Researcher: A tryptophan sits in a loop of our target, a leucine-rich repeat domain-containing protein from Cytophagales, beside strands bearing charged and aromatic side chains. The target sequence is: MNEAANDEKILQLLKTDDHKNIELAFQLCIGLKGKYGEVLTKVLRKHVLPCLRYGLETEYIENLEELNLTHENLKIFPSEILRLKKLRGLRMWHNQLKEIPPEISQLTNLEALSLQYNQLTTLPKEISQLTKLRDVYLYGNKFSKEEKSRILQLLPQNCDVRFKKMYNDT

The starting design, a helical minibinder, is: MSAEQQKNLKDILNDLEFDLGMRGYSPEEIKKILKEVIALFREFMAKGGTVEEFKEFLRERYLKR

The two are predicted to dock like this:
Amino acid sequence: MNEAANDEKILQLLKTDDHKNIELAFQLCIGLKGKYGEVLTKVLRKHVLPCLRYGLETEYIENLEELNLTHENLKIFPSEILRLKKLRGLRMWHNQLKEIPPEISQLTNLEALSLQYNQLTTLPKEISQLTKLRDVYLYGNKFSKEEKSRILQLLPQNCDVRFKKMYNDT
Amino acid sequence: MSAEQQKNLKDILNDLEFDLGMRGYSPEEIKKILKEVIALFREFMAKGGTVEEFKEFLRERYLKR
Repeated sequence: MNEAANDEKILQLLKTDDHKNIELAFQLCIGLKGKYGEVLTKVLRKHVLPCLRYGLETEYIENLEELNLTHENLKIFPSEILRLKKLRGLRMWHNQLKEIPPEISQLTNLEALSLQYNQLTTLPKEISQLTKLRDVYLYGNKFSKEEKSRILQLLPQNCDVRFKKMYNDT
Repeated sequence: MSAEQQKNLKDILNDLEFDLGMRGYSPEEIKKILKEVIALFREFMAKGGTVEEFKEFLRERYLKR
């Protein structure tokens, strides 16, 4: 069986945005036991959540310092990313998250957290344990005035907590 | 600007704001840059440029380290 032909079939599955095709692609990659080419390797690494779920490219993925999960239609915080202990920046804006779990405190190296345009009504008190956090983007959510005040008291004074856009784009 | 262009600009501004923050720009610097970028985007699109070309322009001008 031609290795290049196997890689190409898997690459086509990954291009489809279909969850079942992506799952099949990852299962096929598991069957290859890491014997796939550089092009497929780079494409797999763009699918961070499946890599974590299926155990592919884990050394690369777990060393990520930045992760972008913007526009991923997330309704629930993906607990898989809590393994990414080296993250300094996490983008999750424009999803459907209703809460952030207390376990967010496990990402001890976070410096910036982008959560704007979700459905959040609160943040866990454990966010205060993220002592390296300097930028938190929260506009376009559903926080009450009382919750905004609580969040501002939880985070250090040198952390820029953004409940409003910095710009007028009209 | 079309609705699609406005959506693209929103995404560009959110991503750029985050990227500048990670690079140590102050809030005052970021605000000034975002205001400039809005004006540049409108001019770039009016001249027939593409969103992808504009993103590369921004990377070269503001995010090169």

Modeller: Every structure and outcome here is a computed prediction, not a measurement. That tryptophan is target Trp93. The binder's first helix runs past it and across the strands, while the second helix meets the target's tail around Met166 and Tyr167. Each trial edits the binder and is compared with the running best, initially the starting design.

Researcher: Suppose asparagine 14 to phenylalanine and glutamate 17 to valine were present. Would the predicted binding be poorer?

Modeller: Yes, poorer. In the first helix, Asn14 rests against target Trp93 and hydrogen-bonds to Gln116, Tyr139 and Tyr167, while binder Glu17 forms a salt bridge with target Arg162. Neither replacement can make those polar links, but the variant has no reliable pose, so the cause stays uncertain.

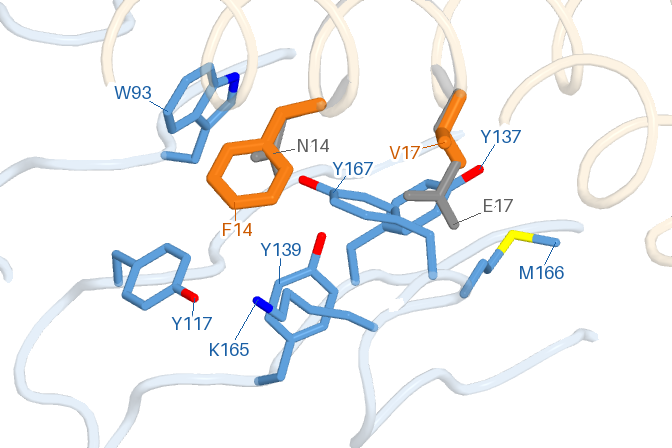
Asparagine 14 to phenylalanine and glutamate 17 to valine near target Trp93 and Tyr137, with old side chains gray, new ones orange and target residues blue. Dashes in these pictures mark polar contacts in a single prediction; only those that persist from model to model count as bonds in the text.

Researcher: Could aspartate 15 to arginine with leucine 34 to alanine weaken the interaction?

Modeller: Yes, it likely weakens it greatly. Binder Asp15 pairs with target Arg91 and hydrogen-bonds to Trp93; Leu34, in the second helix, leans on target Tyr167. Arginine facing arginine could repel, and alanine offers less hydrophobic surface. Without a dependable pose, both explanations are inferences.

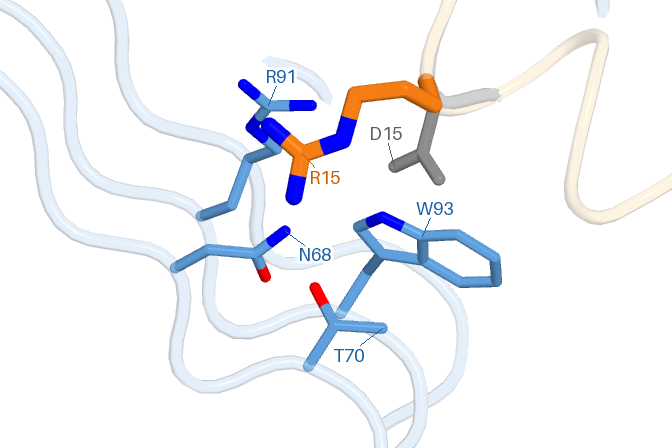
Aspartate 15 to arginine, overlaid on the earlier pose, near target Arg91 and Trp93.

Researcher: Is the variant with aspartate 19 to lysine and isoleucine 38 to phenylalanine expected to bind worse?

Modeller: Yes, far worse. Binder Asp19 lies near the like-charged target Glu66, but also bridges to Arg91. Lysine might suit the former while repelling the latter. Phenylalanine could also crowd target Tyr167 and Asp169, where the binder's Ile38 fits. The variant's placement is too uncertain to tell.

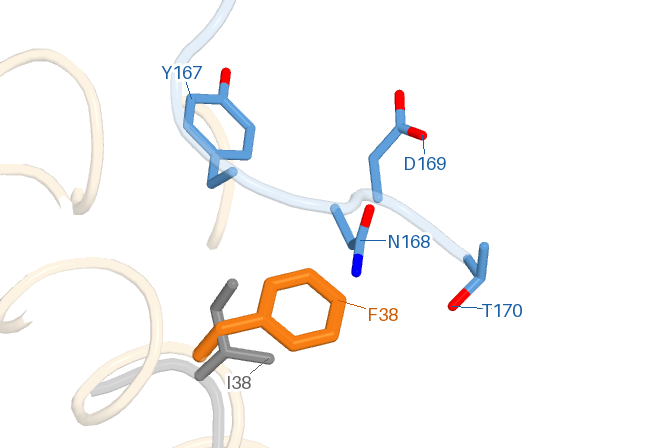
Isoleucine 38 to phenylalanine near target Tyr167 and Asp169.

Researcher: Statement: glutamine 6 to arginine with lysine 10 to glutamate would impair recognition of the target. True?

Modeller: Not true; predicted recognition improves. Early in the first helix, Gln6 has no lasting partner, whereas the longer arginine hydrogen-bonds to the backbone of target Thr170. Binder Glu10 keeps lysine's contact with target Tyr117 and adds a hydrogen bond to it. Either could help, and both carry forward in the new running best.

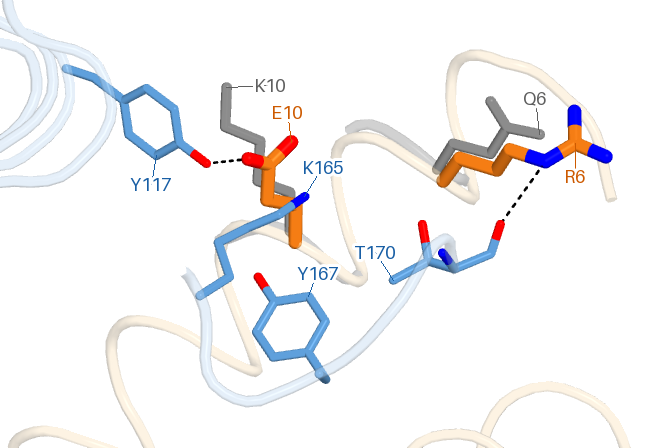
Glutamine 6 to arginine and lysine 10 to glutamate near target Tyr117 and Thr170.

Researcher: Is leucine 9 to serine with glutamate 17 to lysine an improvement over the running best?

Modeller: No, it's predicted to be a large step backward. Serine loses binder Leu9's contact with target Thr170. Lysine trades the bridge to target Arg162 for bridges to Asp135 and Asp160. Despite some new contacts elsewhere, binder Asn14 loses target Trp93 and Gln116, and binder Phe18 loses target Tyr137. The new charge pairs may come at the expense of the helix's seating.

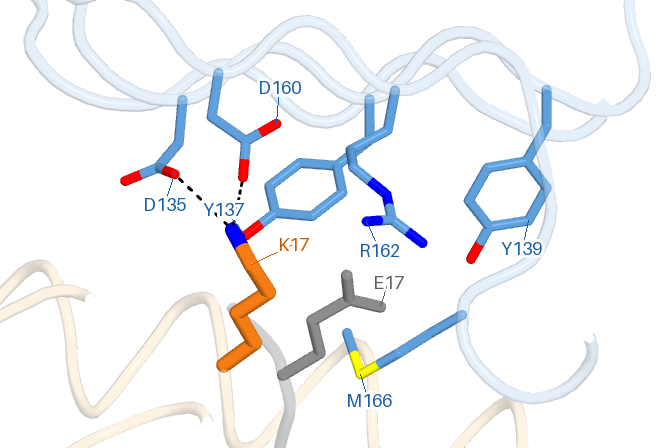
Glutamate 17 to lysine near target Asp135, Asp160 and Arg162.

Researcher: Suppose asparagine 14 to isoleucine were present. Would this be a poorer binder?

Modeller: No, it's predicted to be a better one. Isoleucine gives up the hydrogen bonds to target Gln116 and Tyr139, keeps contact with Trp93 and adds Tyr117. A medium-sized hydrophobic side chain seems to suit these rings better than an amide, which must shed water to bind. Ile14 joins the running best.

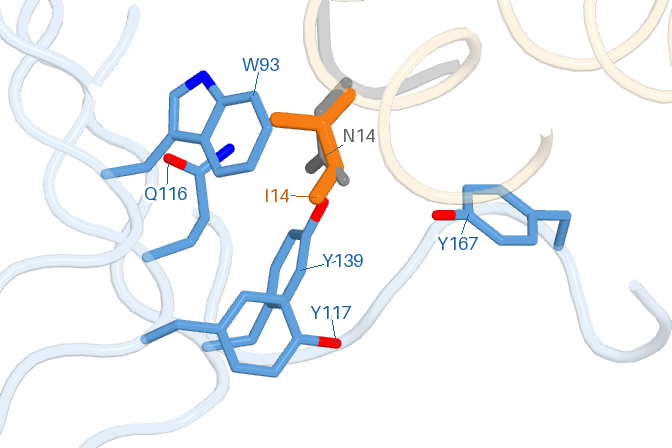
Asparagine 14 to isoleucine near target Trp93, Gln116, Tyr117 and Tyr139.

Researcher: Could leucine 9 to tyrosine with arginine 42 to alanine weaken the interaction?

Modeller: Yes, it likely does. Both original residues hold target Thr170, Leu9 by packing and Arg42, from the second helix, by a hydrogen bond to its backbone. Neither replacement keeps a partner, and binder Asp15 stops packing against target Trp93. A looser grip on the tail is a plausible cause.

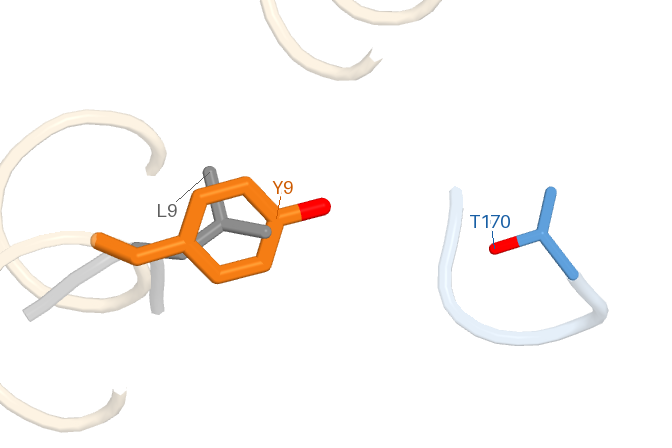
Leucine 9 to tyrosine near target Thr170.

Researcher: Is the variant with aspartate 11 to glutamate and methionine 22 to glycine predicted to bind worse?

Modeller: Yes, worse. Binder Glu11 stays against target Trp93 and gains a hydrogen bond to His71. But Met22, late in the first helix, covers target Glu66, Arg88, Gly89 and Ala112, and glycine leaves that patch bare. Glycine also tends to destabilize helices, making it the likelier cause, though the edits aren't separated.

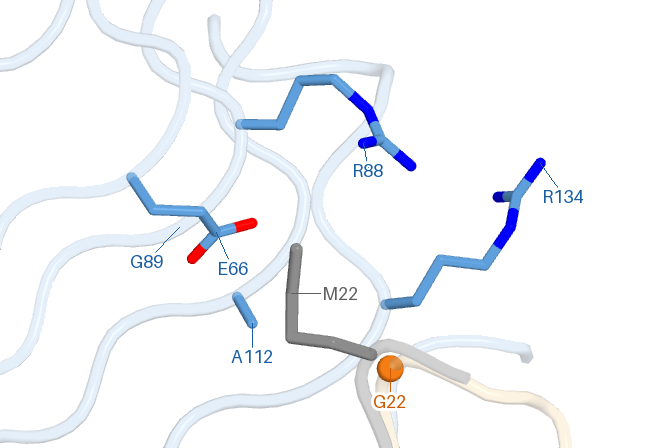
Methionine 22 to glycine near target Glu66, Arg88, Gly89 and Ala112.

Researcher: Statement: asparagine 8 to aspartate, aspartate 15 to asparagine and glutamate 56 to lysine would impair recognition. True?

Modeller: Not true; predicted recognition stays steady. Binder positions 8 and 56, in the first and third helices, make no regular contact before or after. Asn15 replaces the salt bridge to target Arg91 with a hydrogen bond and loses Trp93. The running best is unchanged.

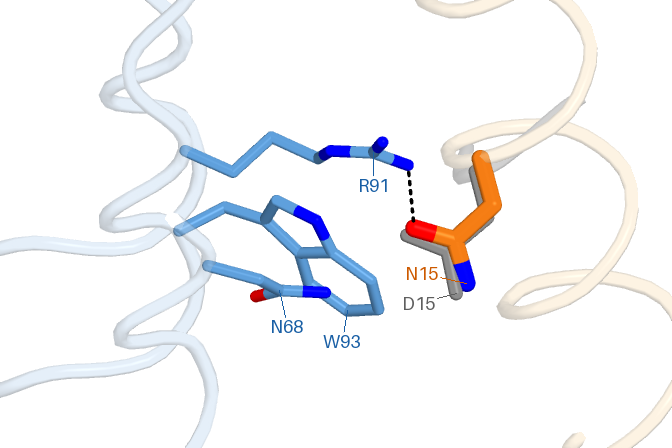
Aspartate 15 to asparagine near target Arg91 and Trp93.

Researcher: Is aspartate 15 to asparagine with proline 27 to lysine an improvement?

Modeller: No, it's predicted to be on par. Binder Asn15 again hydrogen-bonds to target Arg91. In the second helix, Pro27 only grazes target Asp160, Arg162 and Met166, whereas lysine forms salt bridges with Asp135 and Asp160. The charges match, yet the pair brings no clear gain and isn't kept.

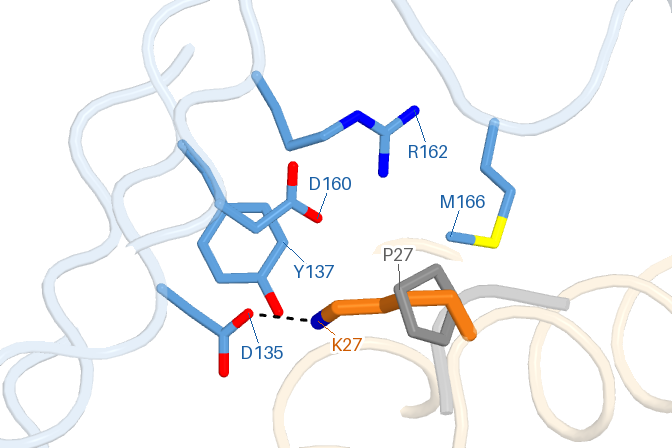
Proline 27 to lysine near target Asp135, Asp160 and Met166.

Researcher: Suppose aspartate 15 to asparagine were present alone. Would the binder be poorer?

Modeller: No, it's expected to be about as good as before. The hydrogen bond to target Arg91 apparently suffices, even without the Trp93 contacts, so a negative charge seems dispensable here. The running best retains Asp15.

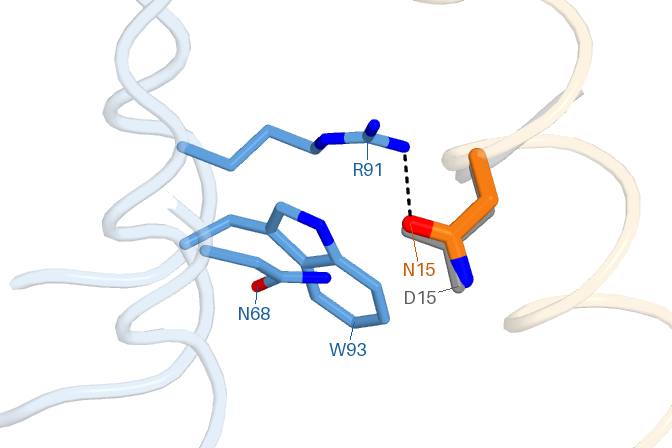
Aspartate 15 to asparagine beside target Asn68, Arg91 and Trp93.

Researcher: Could leucine 20 to methionine, proline 27 to lysine and lysine 64 to glutamine weaken the interaction?

Modeller: Unlikely; they are predicted to strengthen it. Binder position 20, in the first helix, and position 64, in the terminal loop, have no consistent target partner either way. Lys27 again bridges to target Asp135 and Asp160. That is the visible gain, but it brought no clear benefit alongside Asn15, so it can't take sole credit. All three edits enter the running best.

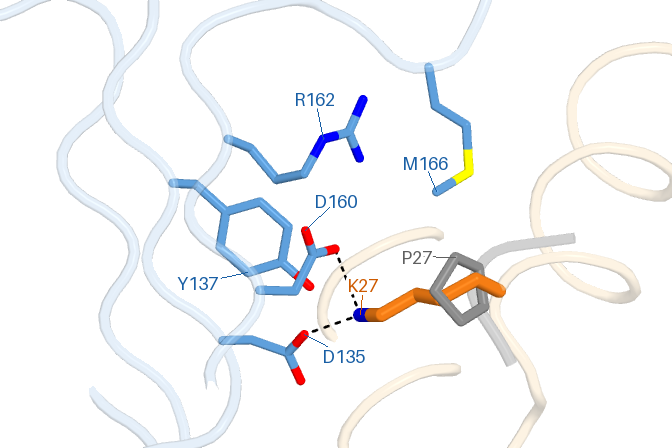
Proline 27 to lysine beside target Asp135 and Asp160.

Researcher: Is the variant with isoleucine 14 to tryptophan and lysine 27 to tyrosine predicted to bind worse?

Modeller: Yes, far worse. Binder Trp14 keeps target Trp93 and Tyr117, reaches His94, and hydrogen-bonds to Tyr139 and Tyr167. However, binder Asp15 loses its hydrogen bond to target Trp93, perhaps displaced by the bulk. Binder Tyr27 rests on target Met166 without lysine's salt bridges. The added contacts apparently don't offset the losses.

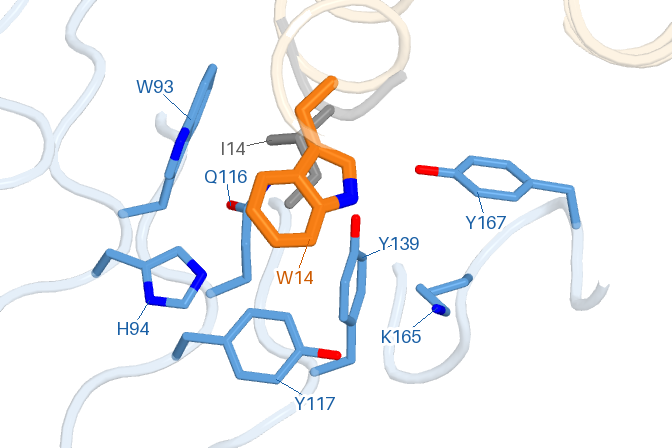
Isoleucine 14 to tryptophan near target Trp93, His94, Tyr117, Tyr139 and Tyr167.

Researcher: Statement: arginine 6 to methionine, aspartate 11 to phenylalanine and lysine 27 to tryptophan would impair recognition. True?

Modeller: True, predicted recognition is impaired. Binder Met6 loses the hydrogen bond to target Thr170, while binder Phe11 touches target His94 as well as Trp93. The binder's Trp27 hydrogen-bonds to target Asp160 and lies against Arg162 and Met166, but cannot form salt bridges. Trading charges for hydrophobic bulk seems unhelpful, though no single edit is isolated.

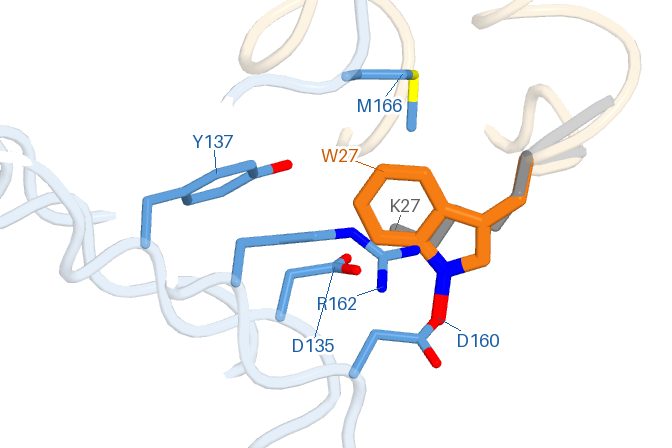
Lysine 27 to tryptophan near target Asp135, Asp160, Arg162 and Met166.

Researcher: Is isoleucine 14 to valine with aspartate 15 to asparagine an improvement?

Modeller: No, it's a predicted step backward. The shorter valine keeps target Trp93 but misses Tyr117. Binder Asn15 hydrogen-bonds to target Arg91 and Trp93, and binder Lys27 loses its salt bridges. Since Asn15 alone was tolerated in an earlier design, suspicion falls on valine.

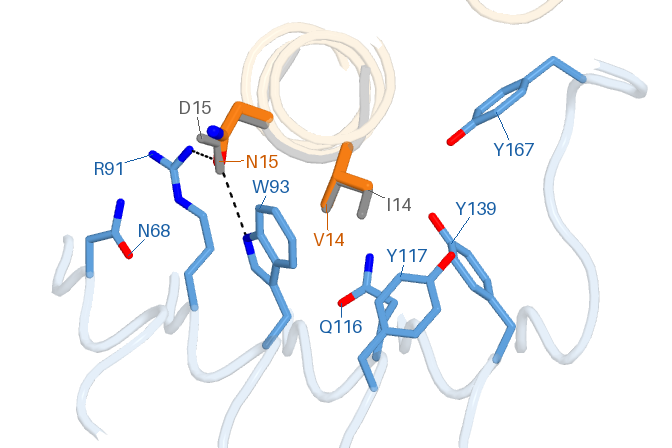
Isoleucine 14 to valine and aspartate 15 to asparagine near target Arg91, Trp93 and Tyr117.

Researcher: Suppose arginine 6 to lysine were present. Would the binder be poorer?

Modeller: No, it's predicted to be about as good. Lysine merely brushes target Thr170, where arginine hydrogen-bonds to the backbone. That bond therefore seems to add little, at least when the positive charge remains. Arg6 stays in the running best.

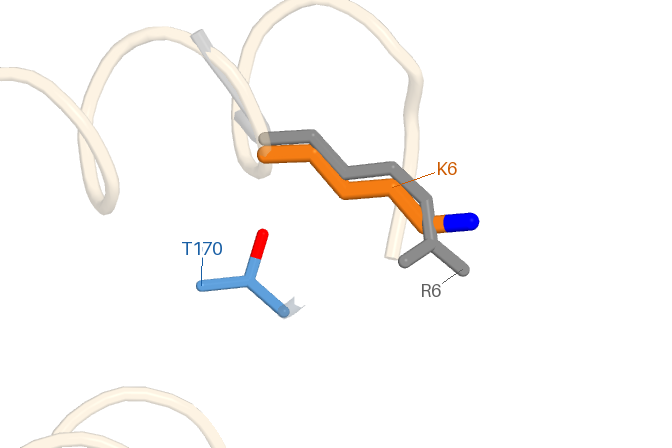
Arginine 6 to lysine near target Thr170.

Researcher: Could leucine 13 to alanine, isoleucine 14 to valine and isoleucine 30 to methionine weaken the interaction?

Modeller: Yes, they likely do. Binder Ala13 still touches target Tyr167, and binder Met30, in the second helix, still touches target Met166. Valine again misses target Tyr117, and binder Lys27 loses its bridge to target Asp135. Smaller side chains at 13 and 14 may fill the aromatic surface less well, though the edits' shares are unknown.

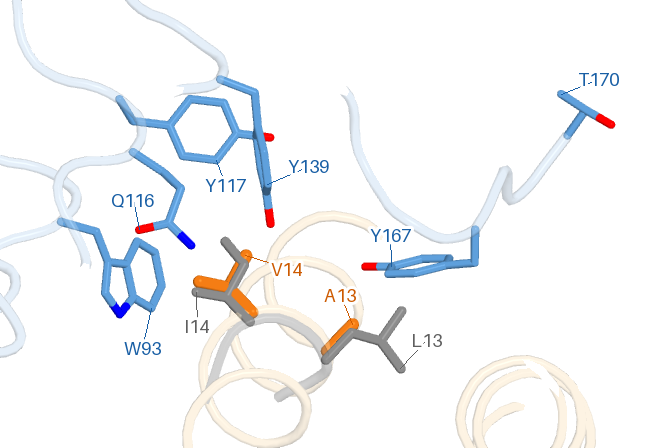
Isoleucine 14 to valine and leucine 13 to alanine near target Trp93, Tyr117 and Tyr167.

Researcher: Which design is best overall, and what does this target want?

Modeller: The best carries Arg6, Glu10, Ile14, Met20, Lys27 and Gln64. It is predicted to bind far better than the start, with a confidently modelled interface. Its sequence is: MSAEQRKNLEDILIDLEFDMGMRGYSKEEIKKILKEVIALFREFMAKGGTVEEFKEFLRERYLQR

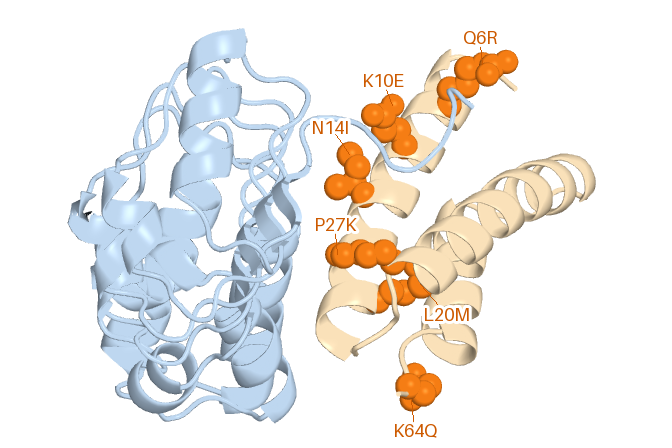
The final complex, with the target pale blue, the binder pale orange and side chains that differ from the start as orange spheres.

Modeller: The predictions favor a first helix with well-fitted hydrophobic side chains. The clearest case is binder Ile14, against target Trp93 and Tyr117; variants with valine or a large aromatic there fare worse, though always alongside other edits. Binder Phe18, never edited, covers the strands around target Arg91 and Tyr137, with binder Met22 beside it. Binder Leu9, Leu13, Ile30, Leu34 and Ile38 hold the target's tail from Met166 to Thr170.

Around that packing, they favor matched polar groups: aspartate or asparagine at binder position 15 and aspartate at 19 for target Arg91, glutamate at 17 for target Arg162, and glutamate at 10 for target Tyr117 and Lys165. Arginine or lysine suits position 6, and lysine at 27 complements target Asp135 and Asp160, though its own contribution is uncertain.

The combinations to avoid put positive charge at binder positions 15, 17 or 19, replace Lys27 with an aromatic, or strip away the packing of Leu9, Met22 or Leu34.